# Fitting a nanobody to a Halothiobacillus DUF1292 protein

The site on this DUF1292 domain-containing protein from Halothiobacillus posed a mixed chemical problem: how to cover nonpolar side chains on beta strands while accommodating the charges and backbone groups beside them. All structures and binding outcomes described here were computed, not measured.

Target sequence: MTMASKILSIMPADDWYALISDEDEGIGYEPLTCFALVQTEEEGVLSTEVRPMVWADTAVMFADEIEGFMDLERIEEIGDDDDFDLDEEEQ

Starting nanobody: QLQLVESGGGLVQAGGSMRLSCAASGSILNAAFGWHRQAPGKQRELVAAILGGFIFYDDSVKGRFTISRDNTKNTVYLQMNSLKVEDTAVYYCARYGLIANDPNYWGQGTQVTVSS

This is the structural model for those sequences.
Amino acid sequence: MTMASKILSIMPADDWYALISDEDEGIGYEPLTCFALVQTEEEGVLSTEVRPMVWADTAVMFADEIEGFMDLERIEEIGDDDDFDLDEEEQ
Amino acid sequence: QLQLVESGGGLVQAGGSMRLSCAASGSILNAAFGWHRQAPGKQRELVAAILGGFIFYDDSVKGRFTISRDNTKNTVYLQMNSLKVEDTAVYYCARYGLIANDPNYWGQGTQVTVSS
């Protein structure tokens, strides 16, 4: 299987968490480092997706590849402030 | 169920401009969107993406195309300037899923035809 992936861009993931189950401790909440725009080429076929990333041990990893990964959650206790998106578009 | 409806396509002369719109049926806050295009006989290719406040452009459109969004209208835009015949394609809006088993959502597409 020949597959190549690269990160084209990242997006901030403030207030987003990966829910990761542990055998002894139940469900842990790991803050995302970012979302990544990922392009994958497999046998000349391109696909594009957005994937969550976390800091794990000594590296940034895709959260949905971590053993025990269950889901993403946005914890909105202060999330209303994050609704303002100062999107200063460059044209 | 999220719906994406593209509009604004049509026939334009080379060197002209066109603005595409992608109206979403729900909030686009904190969501990731992209414009892709597919020319006849070719696979669909990424043109531009907007991820929060961060923007990506394919090299073939940098300086000519601008992606933007209006969160109050739940709409994503693609402003296309200095159009070339090579830009002729069906343009699709996509909302990207955030994990591997959440699929991308696609609109029906809008045709852009650039005549010389």
């Amino acid at each position: 299987m020949t597959m190549a992936s690269k990160i084209l861009s990242i997006m901030p993931a403030d207030d987003w968490y990966a829910l990761i189950s542990d055998e002894d401790e139940g469900i842990g909440y790991e803050p995302l480092t970012c979302f990544a725009l990922v392009q994958t080429e497999e046998e000349g076929v391109l696909s594009t997706e957005v994937r969550p990333m976390v800091w794990a041990d000594t590296a940034v990893m895709f959260a949905d590849e971590i053993e025990g990964f269950m889901d993403l959650e946005r914890i909105e206790e202060i999330g209303d402030d994050d609704d303002f998106d100062l999107d200063e578009e460059e044209q | 169920q999220l719906q994406l409806v593209e509009s604004g396509g049509g026939l334009v002369q080379a060197g002209g401009s066109m603005r595409l719109s992608c109206a979403a049926s729900g909030s686009i806050l904190n969501a990731a969107f992209g414009w892709h295009r597919q020319a006849p006989g070719k696979q669909r290719e990424l043109v531009a993406a907007i991820l929060g406040g961060f923007i990506f452009y394919d090299d073939s459109v940098k300086g000519r195309f601008t992606i933007s969004r209006d969160n109050t209208k739940n709409t994503v835009y693609l402003q296309m300037n200095s159009l070339k015949v090579e830009d002729t394609a069906v343009y699709y809006c996509a909302r990207y899923g955030l994990i591997a088993n959440d699929p991308n959502y696609w609109g029906q597409g809008t045709q852009v035809t650039v005549s010389s």

Residues are numbered sequentially along each chain, not by an antibody scheme. Each design was made from the template, the best binder up to that point.

## 1. F54H/L98F

Binder Phe54, in CDR2, rested on target Pro12, while Leu98, in CDR3, met target Trp16, Phe35 and Val50. The design was predicted to bind about as tightly as the template and was not kept. His54 added target Met11 and Phe98 added target Leu72, but the broader contact brought no net benefit.

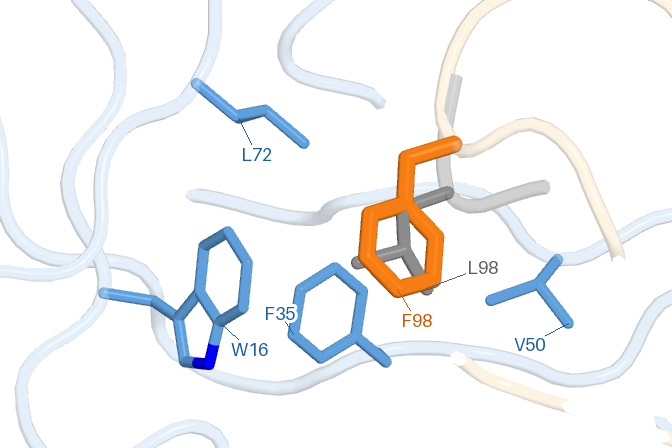
L98F beside target Trp16, Phe35, Val50 and Leu72, with the old side chain gray, the new one orange and target residues blue. In every panel, a dashed line is a polar contact in that particular model; some don't hold up in repeat predictions, and the text doesn't count them.

## 2. L51H/G52L

In CDR2, Leu51 lay against target Met11 and Leu37, and Gly52 grazed Met11. Predicted binding was weaker, so the template stayed. The binder shifted, placing His51 on target Met11 and Phe35, and Leu52 on target Pro12. A polar imidazole may have suited this greasy patch poorly, though either mutation could have been responsible.

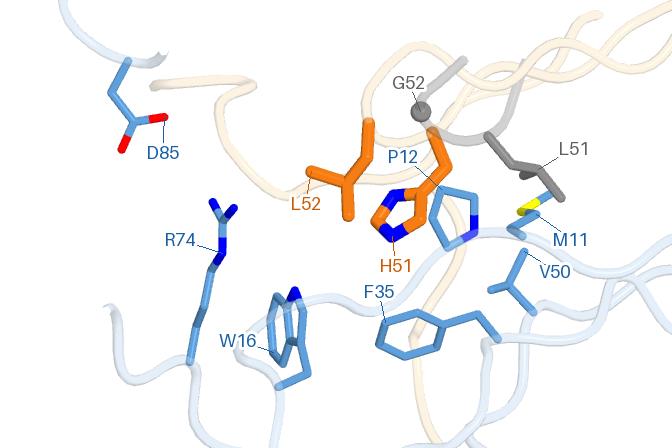
L51H/G52L near target Met11, Pro12 and Phe35.

## 3. L51I/F54I

Binder Leu51 covered target Met11 and Leu37, and Phe54 covered target Pro12. With isoleucine at both positions, the nanobody was predicted to bind more weakly. Ile51 lost target Leu37, although Ile54 gained Met11. Branching near the backbone perhaps fitted less well despite preserving nonpolar character.

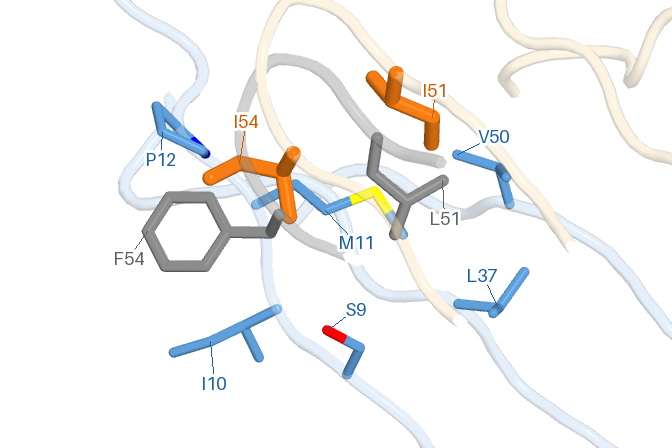
L51I/F54I with target Met11, Pro12 and Leu37.

## 4. L29F/Y96L

Leu29, in CDR1, had no lasting partner, whereas Tyr96, in CDR3, spanned target Leu37, Thr48 and Val50. The pair weakened predicted binding. Phe29 only brushed target Arg74, and Leu96 retained just Val50. Framework His36 also left target Thr48, and Gln43 lost its hydrogen bond to the target Leu46 backbone, suggesting that this edge had loosened.

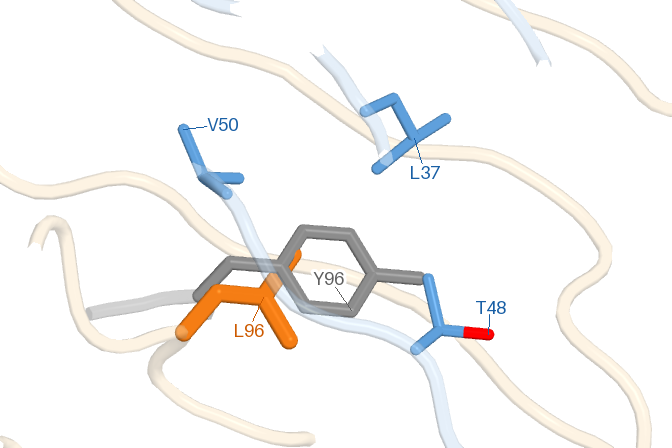
Y96L beside target Leu37, Thr48 and Val50.

## 5. L51Q/F56I

Binder Leu51 and Phe56 shared target Leu37, and also touched target Met11 and Leu8, respectively. This design was predicted to bind far more weakly. No reliable bound arrangement emerged, so new contacts could not be assigned. Introducing an amide while removing an aromatic ring plausibly undermined the nonpolar face of CDR2.

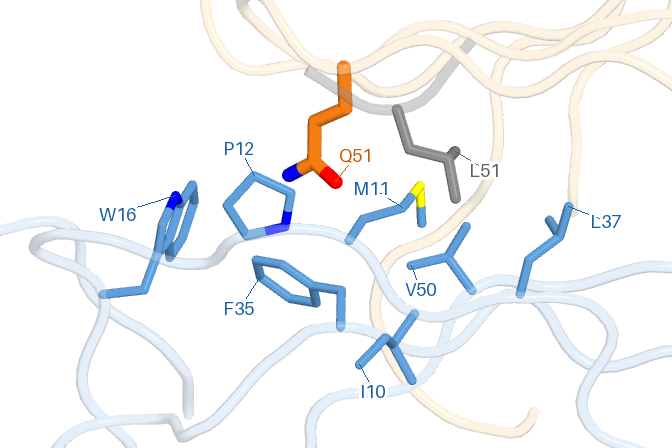
L51Q with target Met11, Phe35 and Leu37.

## 6. A32P/G52L

Ala32, in CDR1, skimmed target Val50, as Gly52 did target Met11. Predicted binding was essentially unchanged, and the starting template remained. Pro32 settled against Val50, while Leu52 scarcely reached target Pro12. Leucine's tolerance here hinted that His51 had been the liability in design 2, without proving it.

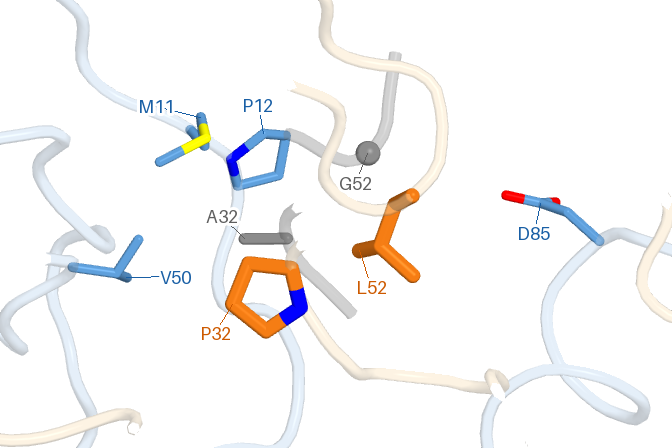
A32P/G52L near target Met11, Pro12 and Val50.

## 7. L29I/A100K

Binder Leu29 made no steady contact, and Ala100, in CDR3, hydrogen-bonded through its backbone to target Asp64. The mutant was predicted to bind more tightly and became the template. Lys100 kept that bond, added one to the Asp64 backbone and lay against target Arg51 and Asp64. Since Ile29 still lacked a partner, lysine's long chain and terminal donor were the likelier source of the gain.

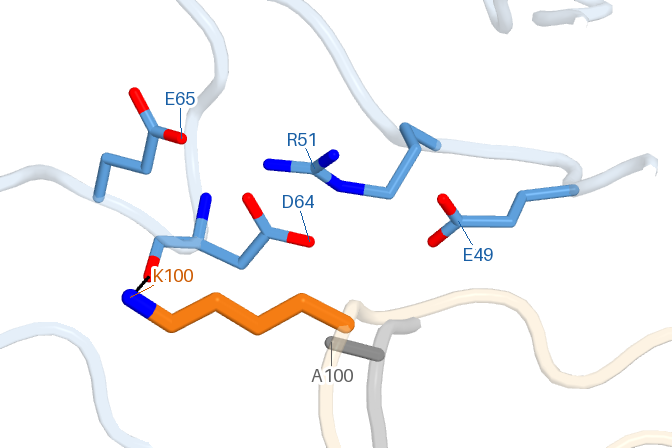
A100K among target Glu49, Arg51, Asp64 and Glu65.

## 8. Y96W/I99F

In the new template, Tyr96 touched target Thr48 and Val50, while Ile99 sat among target Pro52, Asp64, Phe69 and Leu72. Much weaker binding was predicted. Trp96 gained a hydrogen bond to the target Thr48 backbone, but Phe99 lay against target Trp16, Asp71 and Leu72, abandoning the other partners. Binder Lys100 also lost target Arg51. Together, the larger side chains may have unseated CDR3.

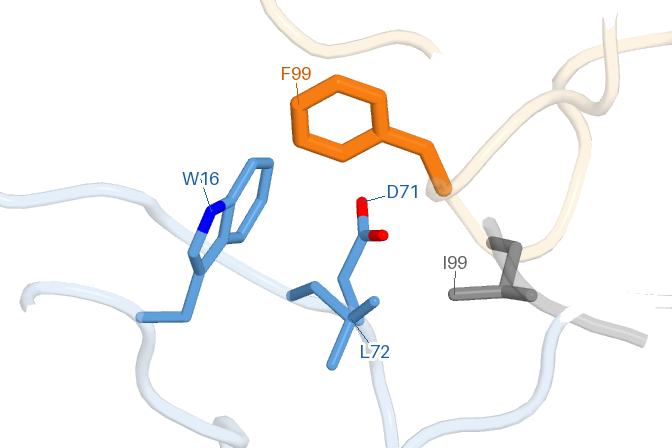
I99F near target Trp16, Asp71 and Leu72, with the old binder laid onto the new pose.

## 9. G52D/I99Y

Binder Gly52 now had no stable contact, and Ile99 still met target Pro52, Asp64, Phe69 and Leu72. Predicted binding tightened, and both mutations were carried forward. Asp52 formed a salt bridge with target Arg74. Tyr99 preserved the isoleucine's packing and hydrogen-bonded to target Asp71. Either polar interaction could have helped, and an aromatic ring evidently could fit at position 99.

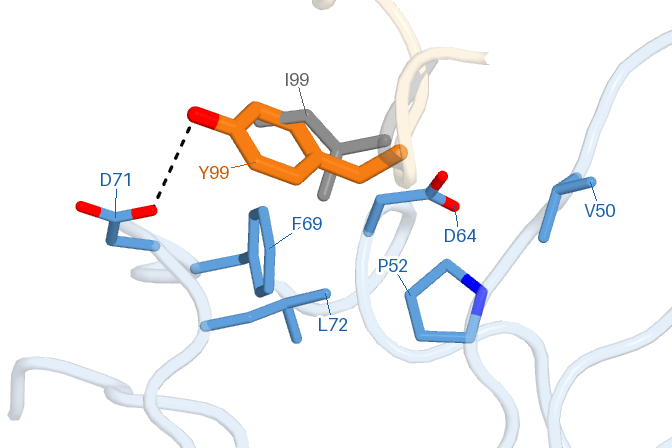
I99Y among target Pro52, Asp64, Phe69, Asp71 and Leu72.

## 10. I55A/Y96L/P103E/N104Q

Binder Ile55 and Pro103 lacked steady partners, Tyr96 touched target Thr48 and Val50, and Asn104 hydrogen-bonded to the Thr48 backbone. The combination was predicted to bind more tightly and became the template.

Gln104 kept the bond, Leu96 touched only Val50, and Ala55 and Glu103 remained unengaged. Binder Gly97 gained a backbone-to-backbone hydrogen bond with target Val50, so CDR3 perhaps lay better along that strand. Y96L had also appeared in the unfavorable design 4, and no single mutation could be credited.

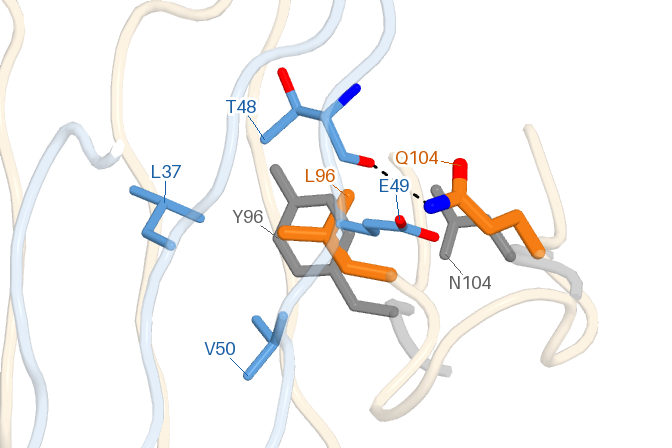
Y96L/N104Q beside target Leu37, Thr48, Glu49 and Val50.

## 11. G97Y/L98F

Binder Gly97 bonded to the target Val50 backbone, and Leu98 rested on target Trp16 and Val50. The mutant was predicted to bind far more weakly. Tyr97 kept the bond and reached target Glu49, and Phe98 added target Phe35 and Leu72, but binder Lys100 lost target Arg51. Because L98F had been tolerated in design 1, replacing the small, flexible glycine was the more probable cause.

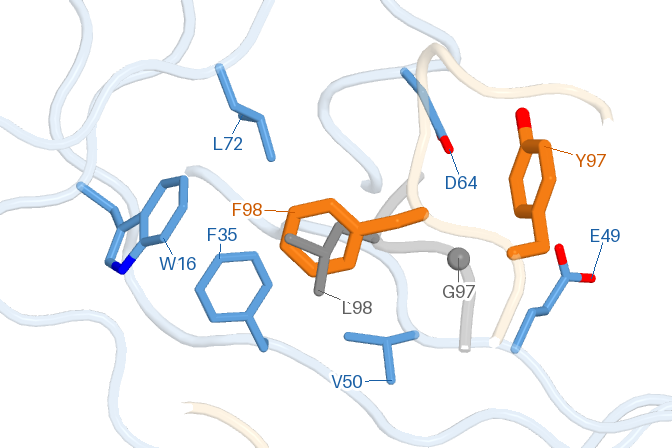
G97Y/L98F with target Trp16, Phe35, Glu49, Val50 and Leu72.

## 12. L51F/N101G

Binder Leu51 now contacted target Met11 and Phe35, while Asn101 lightly touched target Glu49. Predicted affinity hardly moved, leaving the template in place. Phe51 extended to target Trp16, and Gly101 made no lasting contact. The patch apparently had room for a larger nonpolar group, with no clear reward.

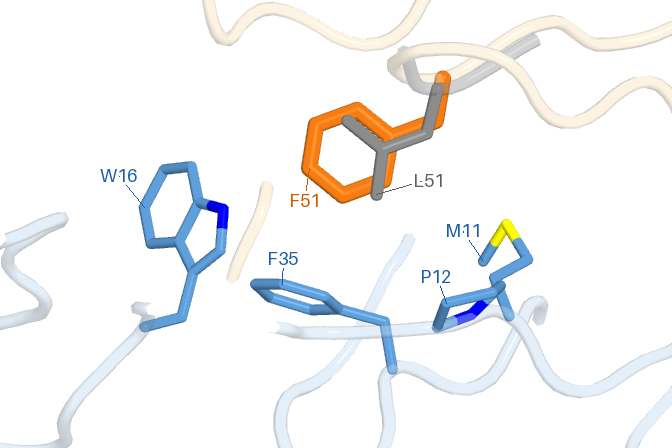
L51F near target Met11, Pro12, Trp16 and Phe35.

## 13. A32V/D52E/L96V/L98N

Target Val50 met binder Leu96, Leu98 and, faintly, Ala32. Leu98 also covered target Trp16, and Asp52 paired with target Arg74. Predicted binding fell sharply. Glu52 preserved the salt bridge and both new valines contacted Val50, but Asn98 left Trp16 and merely grazed target Glu49 and Val50. Losing nonpolar cover at position 98 was the likeliest explanation, though it was not tested alone.

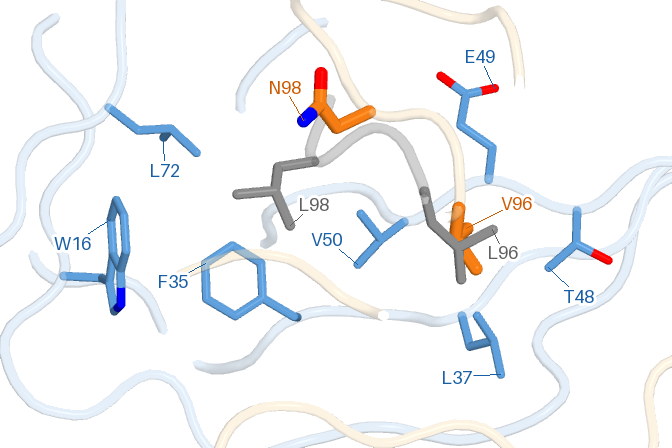
L96V/L98N with target Trp16, Thr48, Glu49 and Val50.

## 14. F56L/Q104K

Binder Phe56 lay across target Leu8, Ser9 and Leu37, and Gln104 bonded to the target Thr48 backbone. The design was predicted to bind more weakly. Leu56 exchanged target Leu8 for Met11, while Lys104 traded the hydrogen bond for a salt bridge with target Glu49. The new charge pair apparently could not repay the loss of the ring, the bond or both.

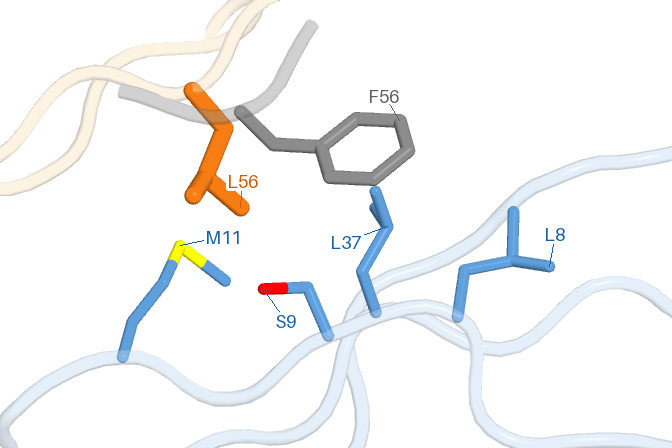
F56L beside target Leu8, Ser9, Met11 and Leu37.

## 15. I29T/Y99G/K100R/N101G

Binder Tyr99 contacted target Pro52, Asp64, Phe69 and Leu72, and Lys100 met target Arg51 and Asp64. Binder Ile29 and Asn101 made little or no contact. Weaker binding was predicted. Gly99 retained only a backbone bond to target Val50. Arg100 formed a salt bridge with target Glu65 but approached the similarly charged Arg51. Removing the tyrosine's packing probably mattered most.

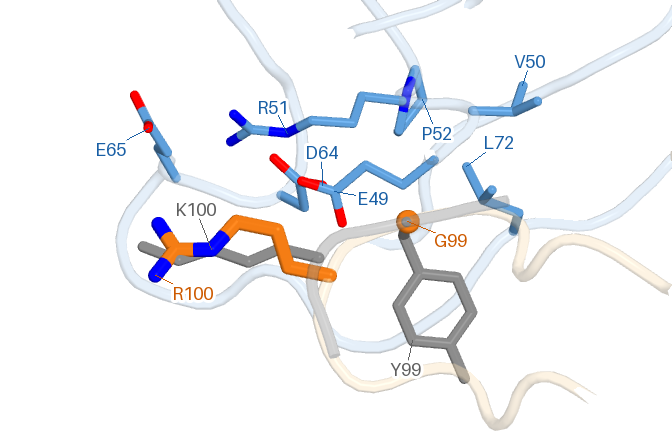
Y99G/K100R among target Arg51, Pro52, Asp64, Glu65 and Leu72.

## 16. K100R/D102A

Binder Lys100 lay against target Arg51 and Asp64, while Asp102 had no regular partner. The mutant was predicted to bind about equally well and was not adopted. Arg100 hydrogen-bonded to Asp64 and touched target Glu65, with repulsion from Arg51 possibly offsetting any gain. This tolerance supported Y99G as the main liability in design 15.

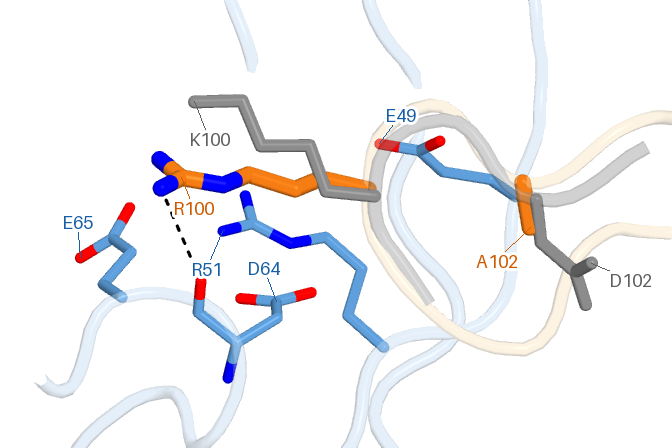
K100R/D102A near target Glu49, Arg51, Asp64 and Glu65.

## What this target wants from a binder

Design 10 was the best overall, carrying L29I/G52D/I55A/Y96L/I99Y/A100K/P103E/N104Q. It was predicted to bind far more tightly than the starting nanobody, with a confidently modelled interface.

Final nanobody: QLQLVESGGGLVQAGGSMRLSCAASGSIINAAFGWHRQAPGKQRELVAAILDGFAFYDDSVKGRFTISRDNTKNTVYLQMNSLKVEDTAVYYCARLGLYKNDEQYWGQGTQVTVSS

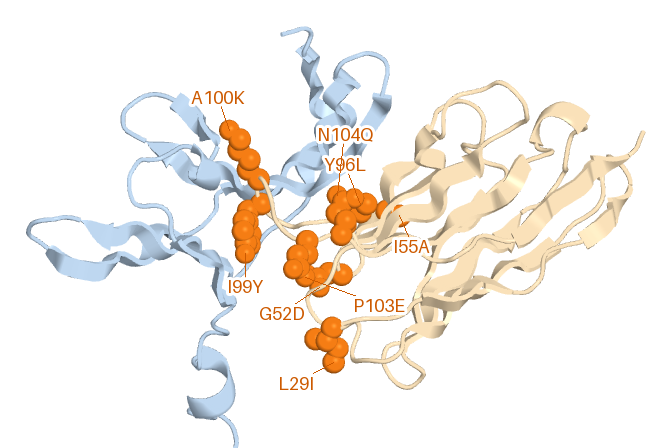
The final complex, with the target pale blue, the binder pale orange and side chains that differ from the start as orange spheres.

The predictions favored a nonpolar center: leucine or phenylalanine at binder position 51 against target Met11 and Phe35, and likewise at 98 against target Trp16 and Val50. Binder Phe54 and Phe56 extended this cover over target Pro12, Leu8 and Leu37, while Tyr99 covered target Pro52, Phe69 and Leu72.

Along the target's Thr48 to Val50 strand, the favored arrangement combined binder Leu96 with Gly97 and Gln104, the latter two bonding to the target backbone. Around the center, the predictions favored an acid at binder position 52 facing target Arg74, and a long basic side chain at 100 beside target Asp64.

The mutations to avoid, all inferred from combinations, were polar residues at binder positions 51 or 98, bulk at 97, smaller side chains at 56 or 99, and Trp96 paired with Phe99. Extra contacts or salt bridges did not ensure tighter predicted binding when existing packing was lost.